Side-chain edits in a minibinder against a putative bacterial acetyltransferase

The starting design is a 68-residue minibinder that lays two helices against its target, a putative bacterial acetyltransferase. All structures are computed, and each binding outcome is a prediction from the modelled interface, not a measurement.

Target sequence: MLTFRRAEERDRQAILDISAGVDVFTEEEVETVDELLDCFLHKPDQEDYLFFVACAEPHRAGGDDGQVLGFICVGPTALTDRTYDLYWIAVNKQQHNKGVGRQLLSYTEDYLRSQGVRVIVLETSGTAPYDPTRAFYERVGYEGHLAARDYYRDGDDLWIYAKHLQHRGS

Starting design: MSEEQKKLIEEREAEWKAALAEVRRLKARNEEIEASGDEPTDEQEAEYNAAVRVLMKAFGKYYAAKMS

Folding the sequences together gives this model.
Amino acid sequence: MLTFRRAEERDRQAILDISAGVDVFTEEEVETVDELLDCFLHKPDQEDYLFFVACAEPHRAGGDDGQVLGFICVGPTALTDRTYDLYWIAVNKQQHNKGVGRQLLSYTEDYLRSQGVRVIVLETSGTAPYDPTRAFYERVGYEGHLAARDYYRDGDDLWIYAKHLQHRGS
Amino acid sequence: MSEEQKKLIEEREAEWKAALAEVRRLKARNEEIEASGDEPTDEQEAEYNAAVRVLMKAFGKYYAAKMS
Repeated sequence: MLTFRRAEERDRQAILDISAGVDVFTEEEVETVDELLDCFLHKPDQEDYLFFVACAEPHRAGGDDGQVLGFICVGPTALTDRTYDLYWIAVNKQQHNKGVGRQLLSYTEDYLRSQGVRVIVLETSGTAPYDPTRAFYERVGYEGHLAARDYYRDGDDLWIYAKHLQHRGS
Repeated sequence: MSEEQKKLIEEREAEWKAALAEVRRLKARNEEIEASGDEPTDEQEAEYNAAVRVLMKAFGKYYAAKMS
């Protein structure tokens, strides 16, 4: 059973390790994630990005949460009425295909819905390396739209995926 | 890894590193202001936060391509 909560300072190293993926993370990649976490953890009044973590069930009672298995980063979309960007989801490599990412996203959607958020959006590429990303969001109920052909460069289209968190009238 | 995928990852990396450099530049500027006993203006904070959002998107796209 997984637990979900806002990221805390104690989660820093686990988030960095997950972001690294496996054995090929460069020092600069680690520094980038750490820069973003530092902004989040050390400026609590900022609201431009939020981090949540998924934790395994604790092995011992009365102690810390279990191992951090994944994290998600979201934030309000500027100049919109309660639209949020989904920036990325990362899951511990050994936990892939066990529903951690889906459950963490579902928790985050429920939280944002409770805060009155109307829409979650994400931007992605139409090129083949992003096929797994697009498939994941389609499976969990996001609608994909080709937003602009050749947006990033020739042959590299902008796709926008969106999910409405509030019921639309019918 | 295909030649097309390698080229895409290199382009995403360049975009990510440029965004990171901009965040670091604006962070250093805000830190200098604070060290002098002042506060960054609302406009300066908004500029920094916008740069962080650009970095979030650029790194996310790079990460997704690299780990796919």

On binder helix 1, Trp16 and Leu20 face an acidic target helix that includes Glu28, Glu31 and Glu35, while binder Arg12 reaches target Tyr130 and Asp156. On helix 2, Met56 and Phe59 rest on a largely nonpolar surface that includes target Leu36, Tyr49, Tyr87 and Trp88. Each design is made from, and compared with, the best so far, called the template.

(1) The Leu20→Arg design is predicted to be beneficial. Leucine at this helix 1 position touches only target Thr32. Arginine keeps that contact, adds a hydrogen bond to it and forms salt bridges with target Glu28, Glu31 and Glu35. A long, positive side chain plausibly suits this acidic patch, although binder Arg24 changes partner and Lys27 loses its salt bridge. This design becomes the template.

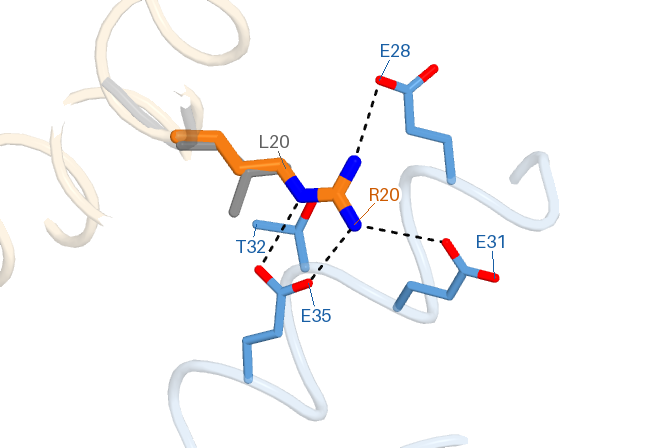
Leu20→Arg, with the old side chain gray, the new one orange, and target Glu28, Glu31, Thr32 and Glu35 blue. Each close-up shows one of several predicted models, with close polar atoms joined by dashes; the text counts only contacts that most of the models share.

(2) Gln5→Arg/Arg20→Gln/Leu55→Phe leaves predicted affinity as it is. Gln20 trades the arginine's salt bridges for a hydrogen bond to target Glu35. Meanwhile, binder Arg5 sits more fully against target Pro129, and binder Phe55 reaches target Glu35 as well as Thr32 and Leu36. Added packing may offset the lost charge pairing, but the effects cannot be separated. The template is unchanged.

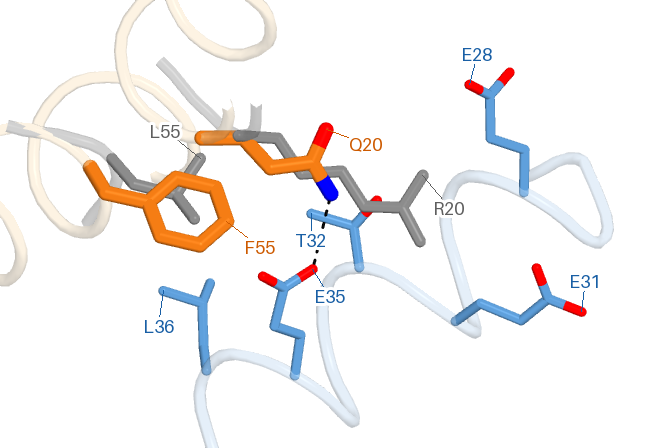
Arg20→Gln/Leu55→Phe beside target Glu28, Glu31, Thr32, Glu35 and Leu36.

(3) The computed binding outcome for Arg53→Ser/Lys57→Phe is a loss. On helix 2, Lys57 pairs with target Asp85 and Glu123, whereas phenylalanine only leans on Asp85 and cannot balance its charge. The short binder Ser53 also gives up contact with target Tyr87. Either change could contribute, and neither is kept.

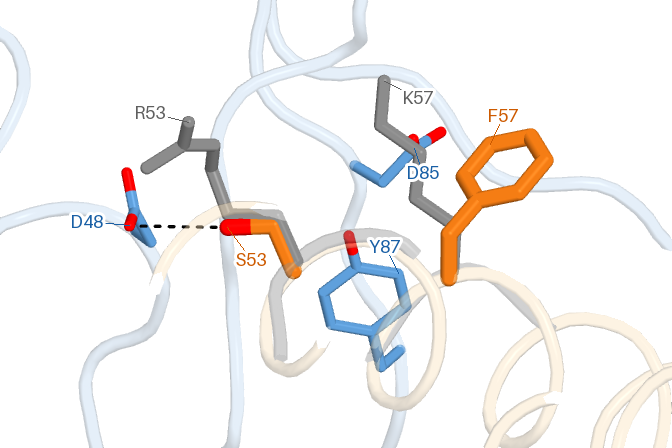
Arg53→Ser/Lys57→Phe near target Asp48, Asp85 and Tyr87, with the old binder overlaid on the new pose.

(4) For Tyr62→Arg/Tyr63→Arg, the predicted effect is inconsequential. Position 62 exchanges a hydrogen bond to target Glu29 for a salt bridge with it. Binder Arg63 stays against target Phe25 but leaves Ser19 and Ala90. New charge pairing and reduced packing may roughly cancel, and the template stands.

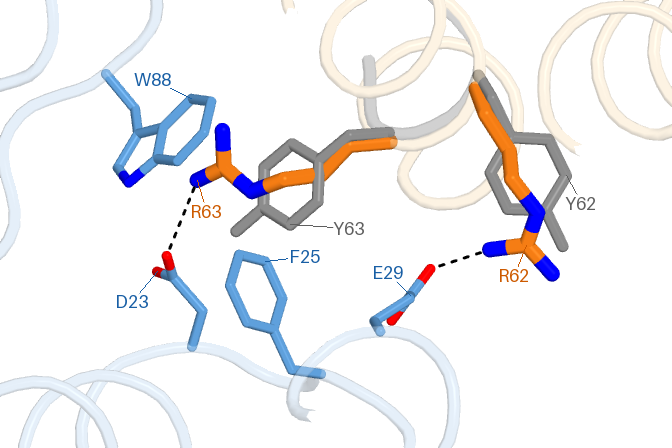
Tyr62→Arg/Tyr63→Arg near target Asp23, Phe25, Glu29 and Trp88, with the old binder overlaid on the new pose.

(5) Phe59→Arg greatly weakens predicted affinity. The phenylalanine ring projects from helix 2 among target Phe25, Glu29, Thr32, Val33 and Trp88. With arginine, the binder cannot be placed reliably, so its new contacts are unknown. The likely cost is the burial of a charge in a mostly nonpolar pocket that a ring fills well. Phe59 is retained.

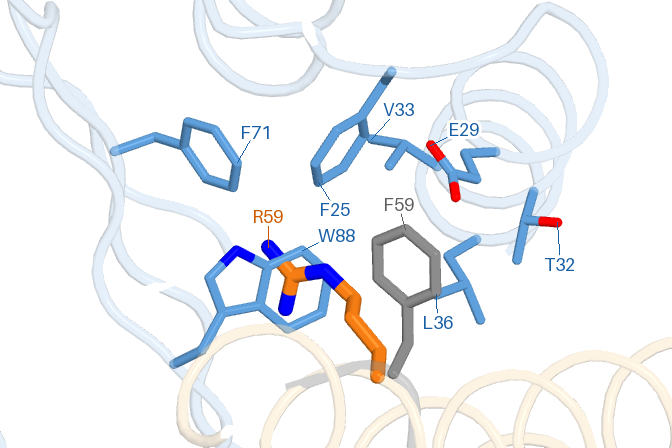
Phe59→Arg superimposed on the template's pose, among target Phe25, Glu29, Thr32, Val33 and Trp88.

(6) Against the template, Arg12→Lys/Lys57→His/Lys66→Arg is a predicted loss. Lys12 touches target Tyr152 but lacks the arginine's hydrogen bond to Tyr130 and salt bridge with Asp156. Binder His57 stays on target Tyr87 without pairing with Asp85 or Glu123. Binder Arg66 preserves the links to target Val24 and Glu29, which makes positions 12 and 57 the likelier causes. The edits are dropped.

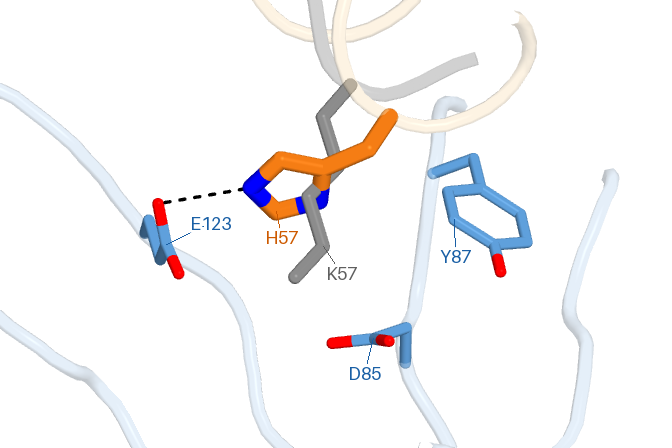
Lys57→His beside target Asp85, Tyr87 and Glu123.

(7) The computed verdict on Tyr63→Met/Ala64→Gly is neutral. Near the end of helix 2, methionine lies against target Phe25 and Trp88, where tyrosine meets Ser19, Phe25 and Ala90. Binder Gly64, lacking the methyl group that rests on target Tyr130, only grazes that ring and Pro129. These lighter side chains seem tolerated, but the template is unchanged.

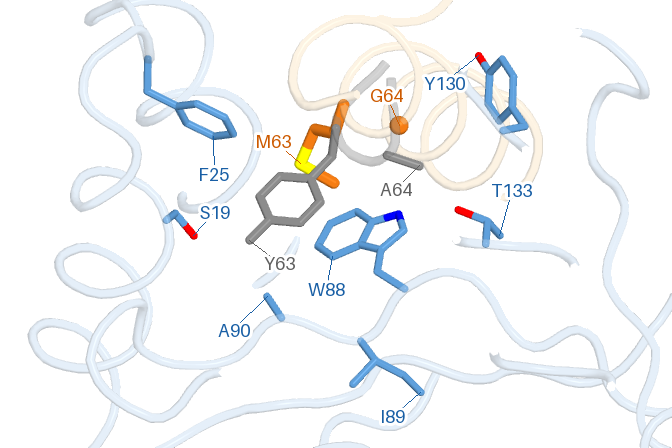
Tyr63→Met/Ala64→Gly with target Ser19, Phe25, Trp88, Ala90 and Tyr130.

(8) Arg53→Leu/Lys57→Glu is expected to weaken affinity. Leu53 contacts target Asp48 and Tyr49 instead of Tyr87, and binder Glu57 finds no lasting partner. A carboxylate is probably repelled by target Asp85 and Glu123. Together with designs 3 and 6, this suggests a need for positive charge at position 57, although none of them changes it alone. The edits are discarded.

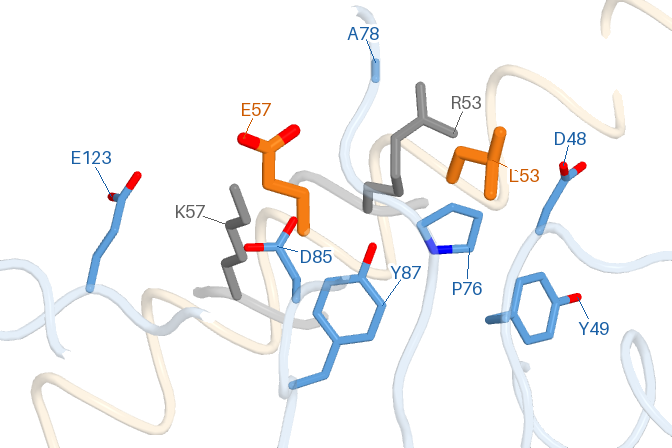
Arg53→Leu/Lys57→Glu near target Asp48, Tyr49, Asp85, Tyr87 and Glu123.

(9) The modelled binding outcome for Tyr63→Met alone is a wash. Methionine now touches target Glu29 in place of the tyrosine's partners Ser19, Phe25 and Ala90. It settles differently than in design 7 with the same result, suggesting that the tyrosine's particular contacts are dispensable. The template keeps Tyr63.

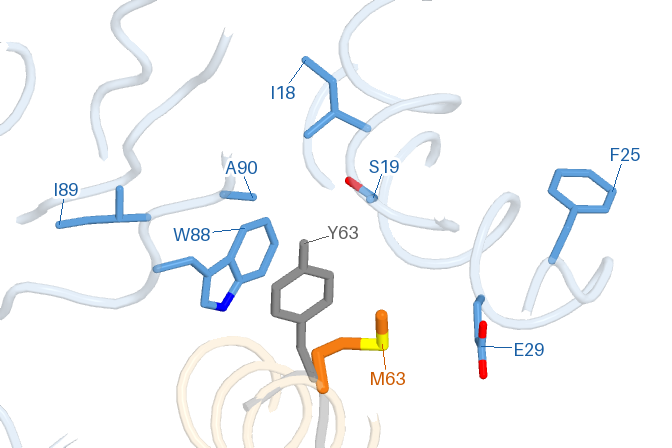
Tyr63→Met with target Ser19, Phe25, Glu29, Trp88 and Ala90.

(10) Lys27→Arg/Lys61→Met/Ala65→Gly is computed to be beneficial. Met61, on helix 2, keeps the backbone hydrogen bond to target Tyr130 and the packing against Tyr130 and Tyr152, and also reaches Thr124. Binder Arg12 gains a hydrogen bond to target Ser125. Binder Arg27 only brushes target Glu35 and Cys39, and binder Gly65 has less contact with target Tyr130 than alanine does. An uncharged chain beside the aromatic rings may explain the gain, though that edit is not isolated. All three edits enter the template.

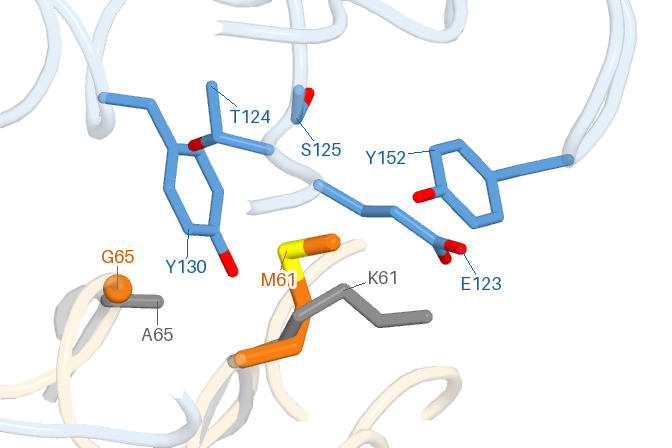
Lys61→Met/Ala65→Gly beside target Glu123, Thr124, Ser125, Tyr130 and Tyr152.

(11) Tyr48→Leu/Met56→Leu greatly improves predicted affinity. Leu48 loses the tyrosine's marginal contact with target Cys39, which binder Arg27 now lies against. Binder Leu56 has the same neighbours as methionine: target Leu36, Tyr49, Phe51, Cys73 and Tyr87. These contacts do not explain so large a gain. The less flexible leucine may fit the pocket at a lower entropic cost, but either helix 2 edit could be responsible. Both are carried forward.

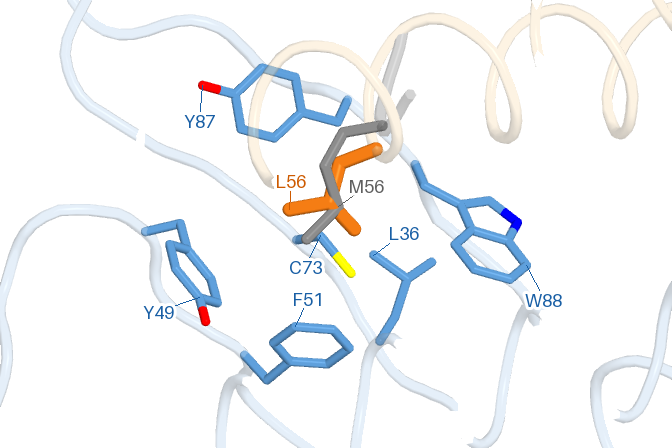
Met56→Leu among target Leu36, Tyr49, Phe51, Cys73, Tyr87 and Trp88.

(12) Relative to the new template, Leu55→Met/Leu56→Ile gives a loss in predicted binding. Met55 keeps target Leu36 but leaves Thr32, while binder Ile56 retains all the leucine's partners. Elsewhere, binder Arg20 loses its salt bridges to target Glu31 and Glu35, as does binder Lys57 to target Asp85. The altered shapes, including isoleucine's branch near the backbone, may seat the helices less well. Both leucines stay.

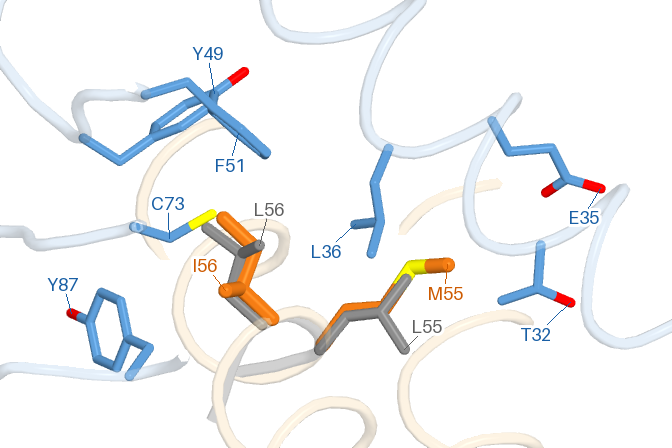
Leu55→Met/Leu56→Ile with target Thr32, Leu36, Tyr49, Phe51, Cys73 and Tyr87.

(13) The Arg12→Asp design is predicted to be detrimental. From helix 1, arginine forms hydrogen bonds with target Ser125 and Tyr130 and a salt bridge with Asp156. Aspartate holds no stable contact, probably because it is both short and negative. Since lysine also misses the arginine's partners in design 6, the guanidinium group may matter beyond its charge. Arg12 is retained.

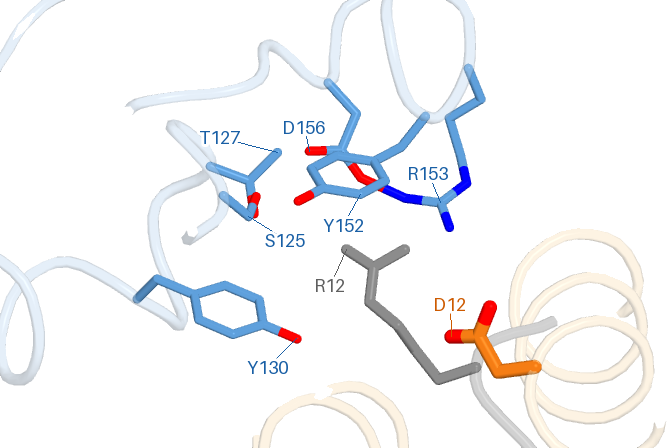
Arg12→Asp near target Ser125, Tyr130, Tyr152, Arg153 and Asp156.

(14) Arg53→Asn/Tyr63→His/Gly65→Leu sharply weakens modelled affinity. Asn53 forms a hydrogen bond to target Tyr87, replacing the arginine's bond to the Asp48 backbone and its packing against Tyr49 and Tyr87. Binder His63 loses target Ser19, and binder Leu65 presses on target Pro129 and Tyr130, which glycine scarcely reaches. Lost contacts at 53 and crowding at 65 are both possible causes. The template stands.

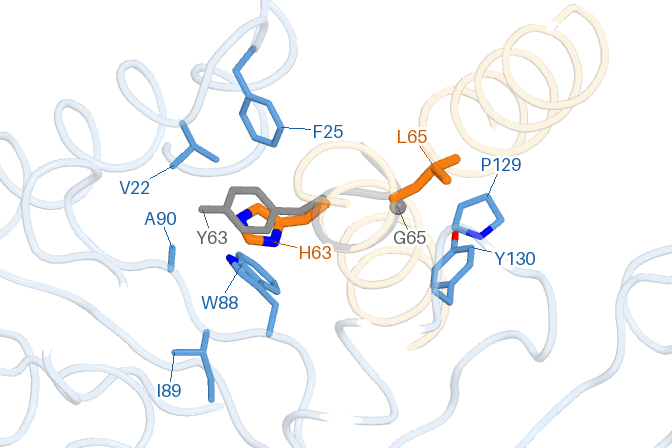
Tyr63→His/Gly65→Leu with target Phe25, Trp88, Ala90, Pro129 and Tyr130.

(15) The expected binding outcome for Arg20→Lys/Arg27→Gln/Gly65→Trp is a loss. Lys20 keeps target Glu31, Thr32 and Glu35 but not Glu28, and binder Gln27 gives up a salt bridge with target Asp38. Binder Trp65 adds packing against target Pro129 and Tyr130. As in design 14, bulk at 65 accompanies a poorer result, though reduced charge pairing along helix 1 could equally account for it. No edit is kept.

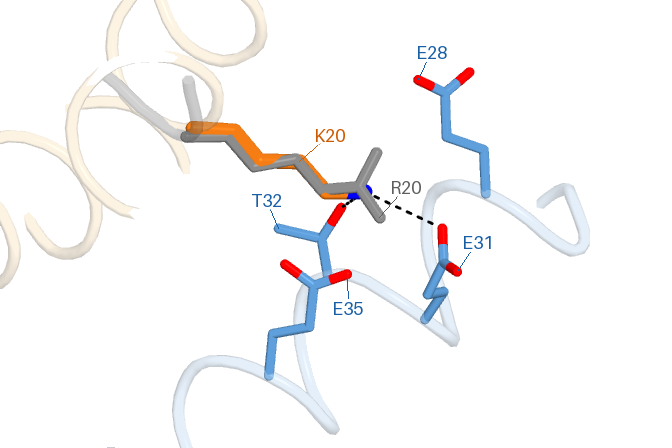
Arg20→Lys beside target Glu28, Glu31, Thr32 and Glu35.

(16) For Met61→Lys/Ala64→Val, the computed effect is detrimental. Methionine lies against target Thr124, Ser125, Tyr130 and Tyr152, whereas lysine only skims Glu123 and Tyr130. Binder Val64 adds contact with target Thr133, but binder Arg12 loses its links to target Ser125 and Asp156. This agrees with a role for Met61 in design 10, although the valine may share the blame. The template is unchanged.

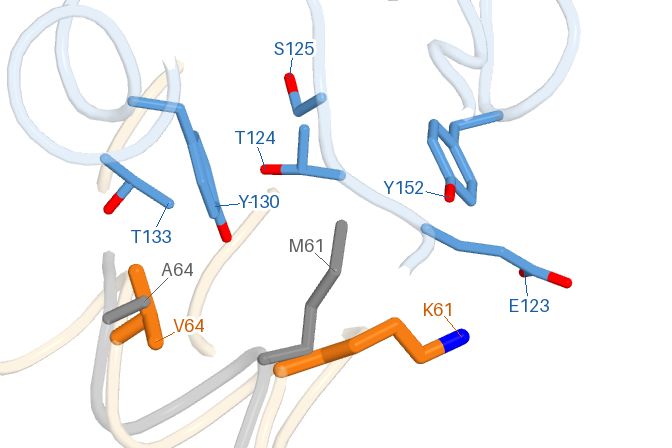
Met61→Lys/Ala64→Val near target Glu123, Thr124, Ser125, Tyr130, Thr133 and Tyr152.

(17) Trp16→Asn/Arg20→Tyr/Leu56→Trp is predicted to weaken affinity severely. Asn16 loses most of the tryptophan's packing against target Glu28, Glu29 and Thr32, and binder Tyr20 touches target Glu29 and Thr32 without any salt bridge. Binder Trp56 extends its contacts to target Val33 and Trp88, and the binder shifts position. The ring may be too large for the pocket, while helix 1 probably loses much of its grip. The edits are not adopted.

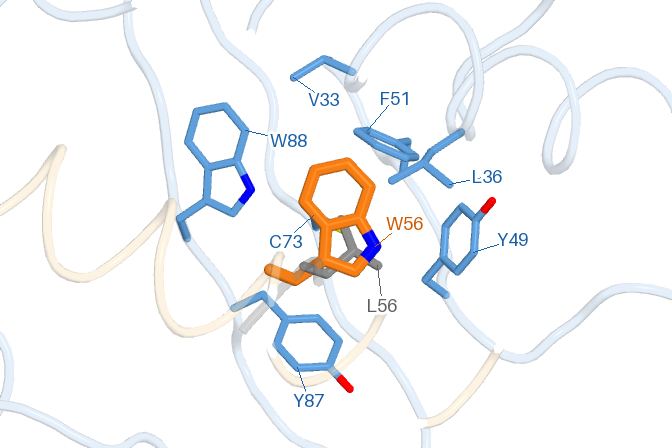
Leu56→Trp among target Val33, Leu36, Tyr49, Phe51, Cys73, Tyr87 and Trp88.

The best design overall is design 11, which carries Leu20→Arg/Lys27→Arg/Tyr48→Leu/Met56→Leu/Lys61→Met/Ala65→Gly. It is predicted to bind far better than the starting design, and its interface is modelled with confidence.

Final design: MSEEQKKLIEEREAEWKAARAEVRRLRARNEEIEASGDEPTDEQEAELNAAVRVLLKAFGMYYAGKMS

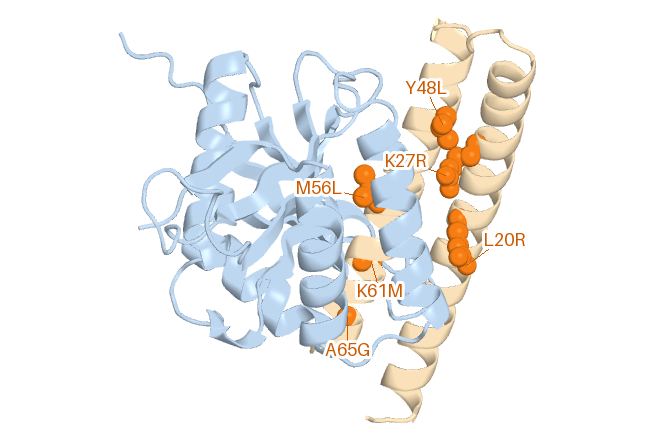
The final complex, with the target pale blue, the binder pale orange and side chains that differ from the start as orange spheres.

The predictions favor a nonpolar core on helix 2, bordered by positive charges. In the core, binder Phe59 sits against target Phe25, Val33 and Trp88, binder Leu56 against target Leu36, Tyr49, Phe51, Cys73 and Tyr87, and binder Met61 against target Tyr130 and Tyr152. Only position 59 is tested alone; the support for Leu56 is shared with Leu48, and that for Met61 also comes from combined edits. Around this core, the predictions favor arginine at 12 for target Asp156, arginine at 20 for target Glu28, Glu31 and Glu35, and, less directly, lysine at 57 for target Asp85 and Glu123. Binder position 63 accepts methionine without predicted cost.

The clearest things to avoid are arginine at binder position 59 and aspartate at 12. On the weaker evidence of combined edits, the predictions also disfavor removing the positive charge at 57, replacing Trp16 or Arg53, placing isoleucine or tryptophan at 56, and adding a bulky side chain at 65.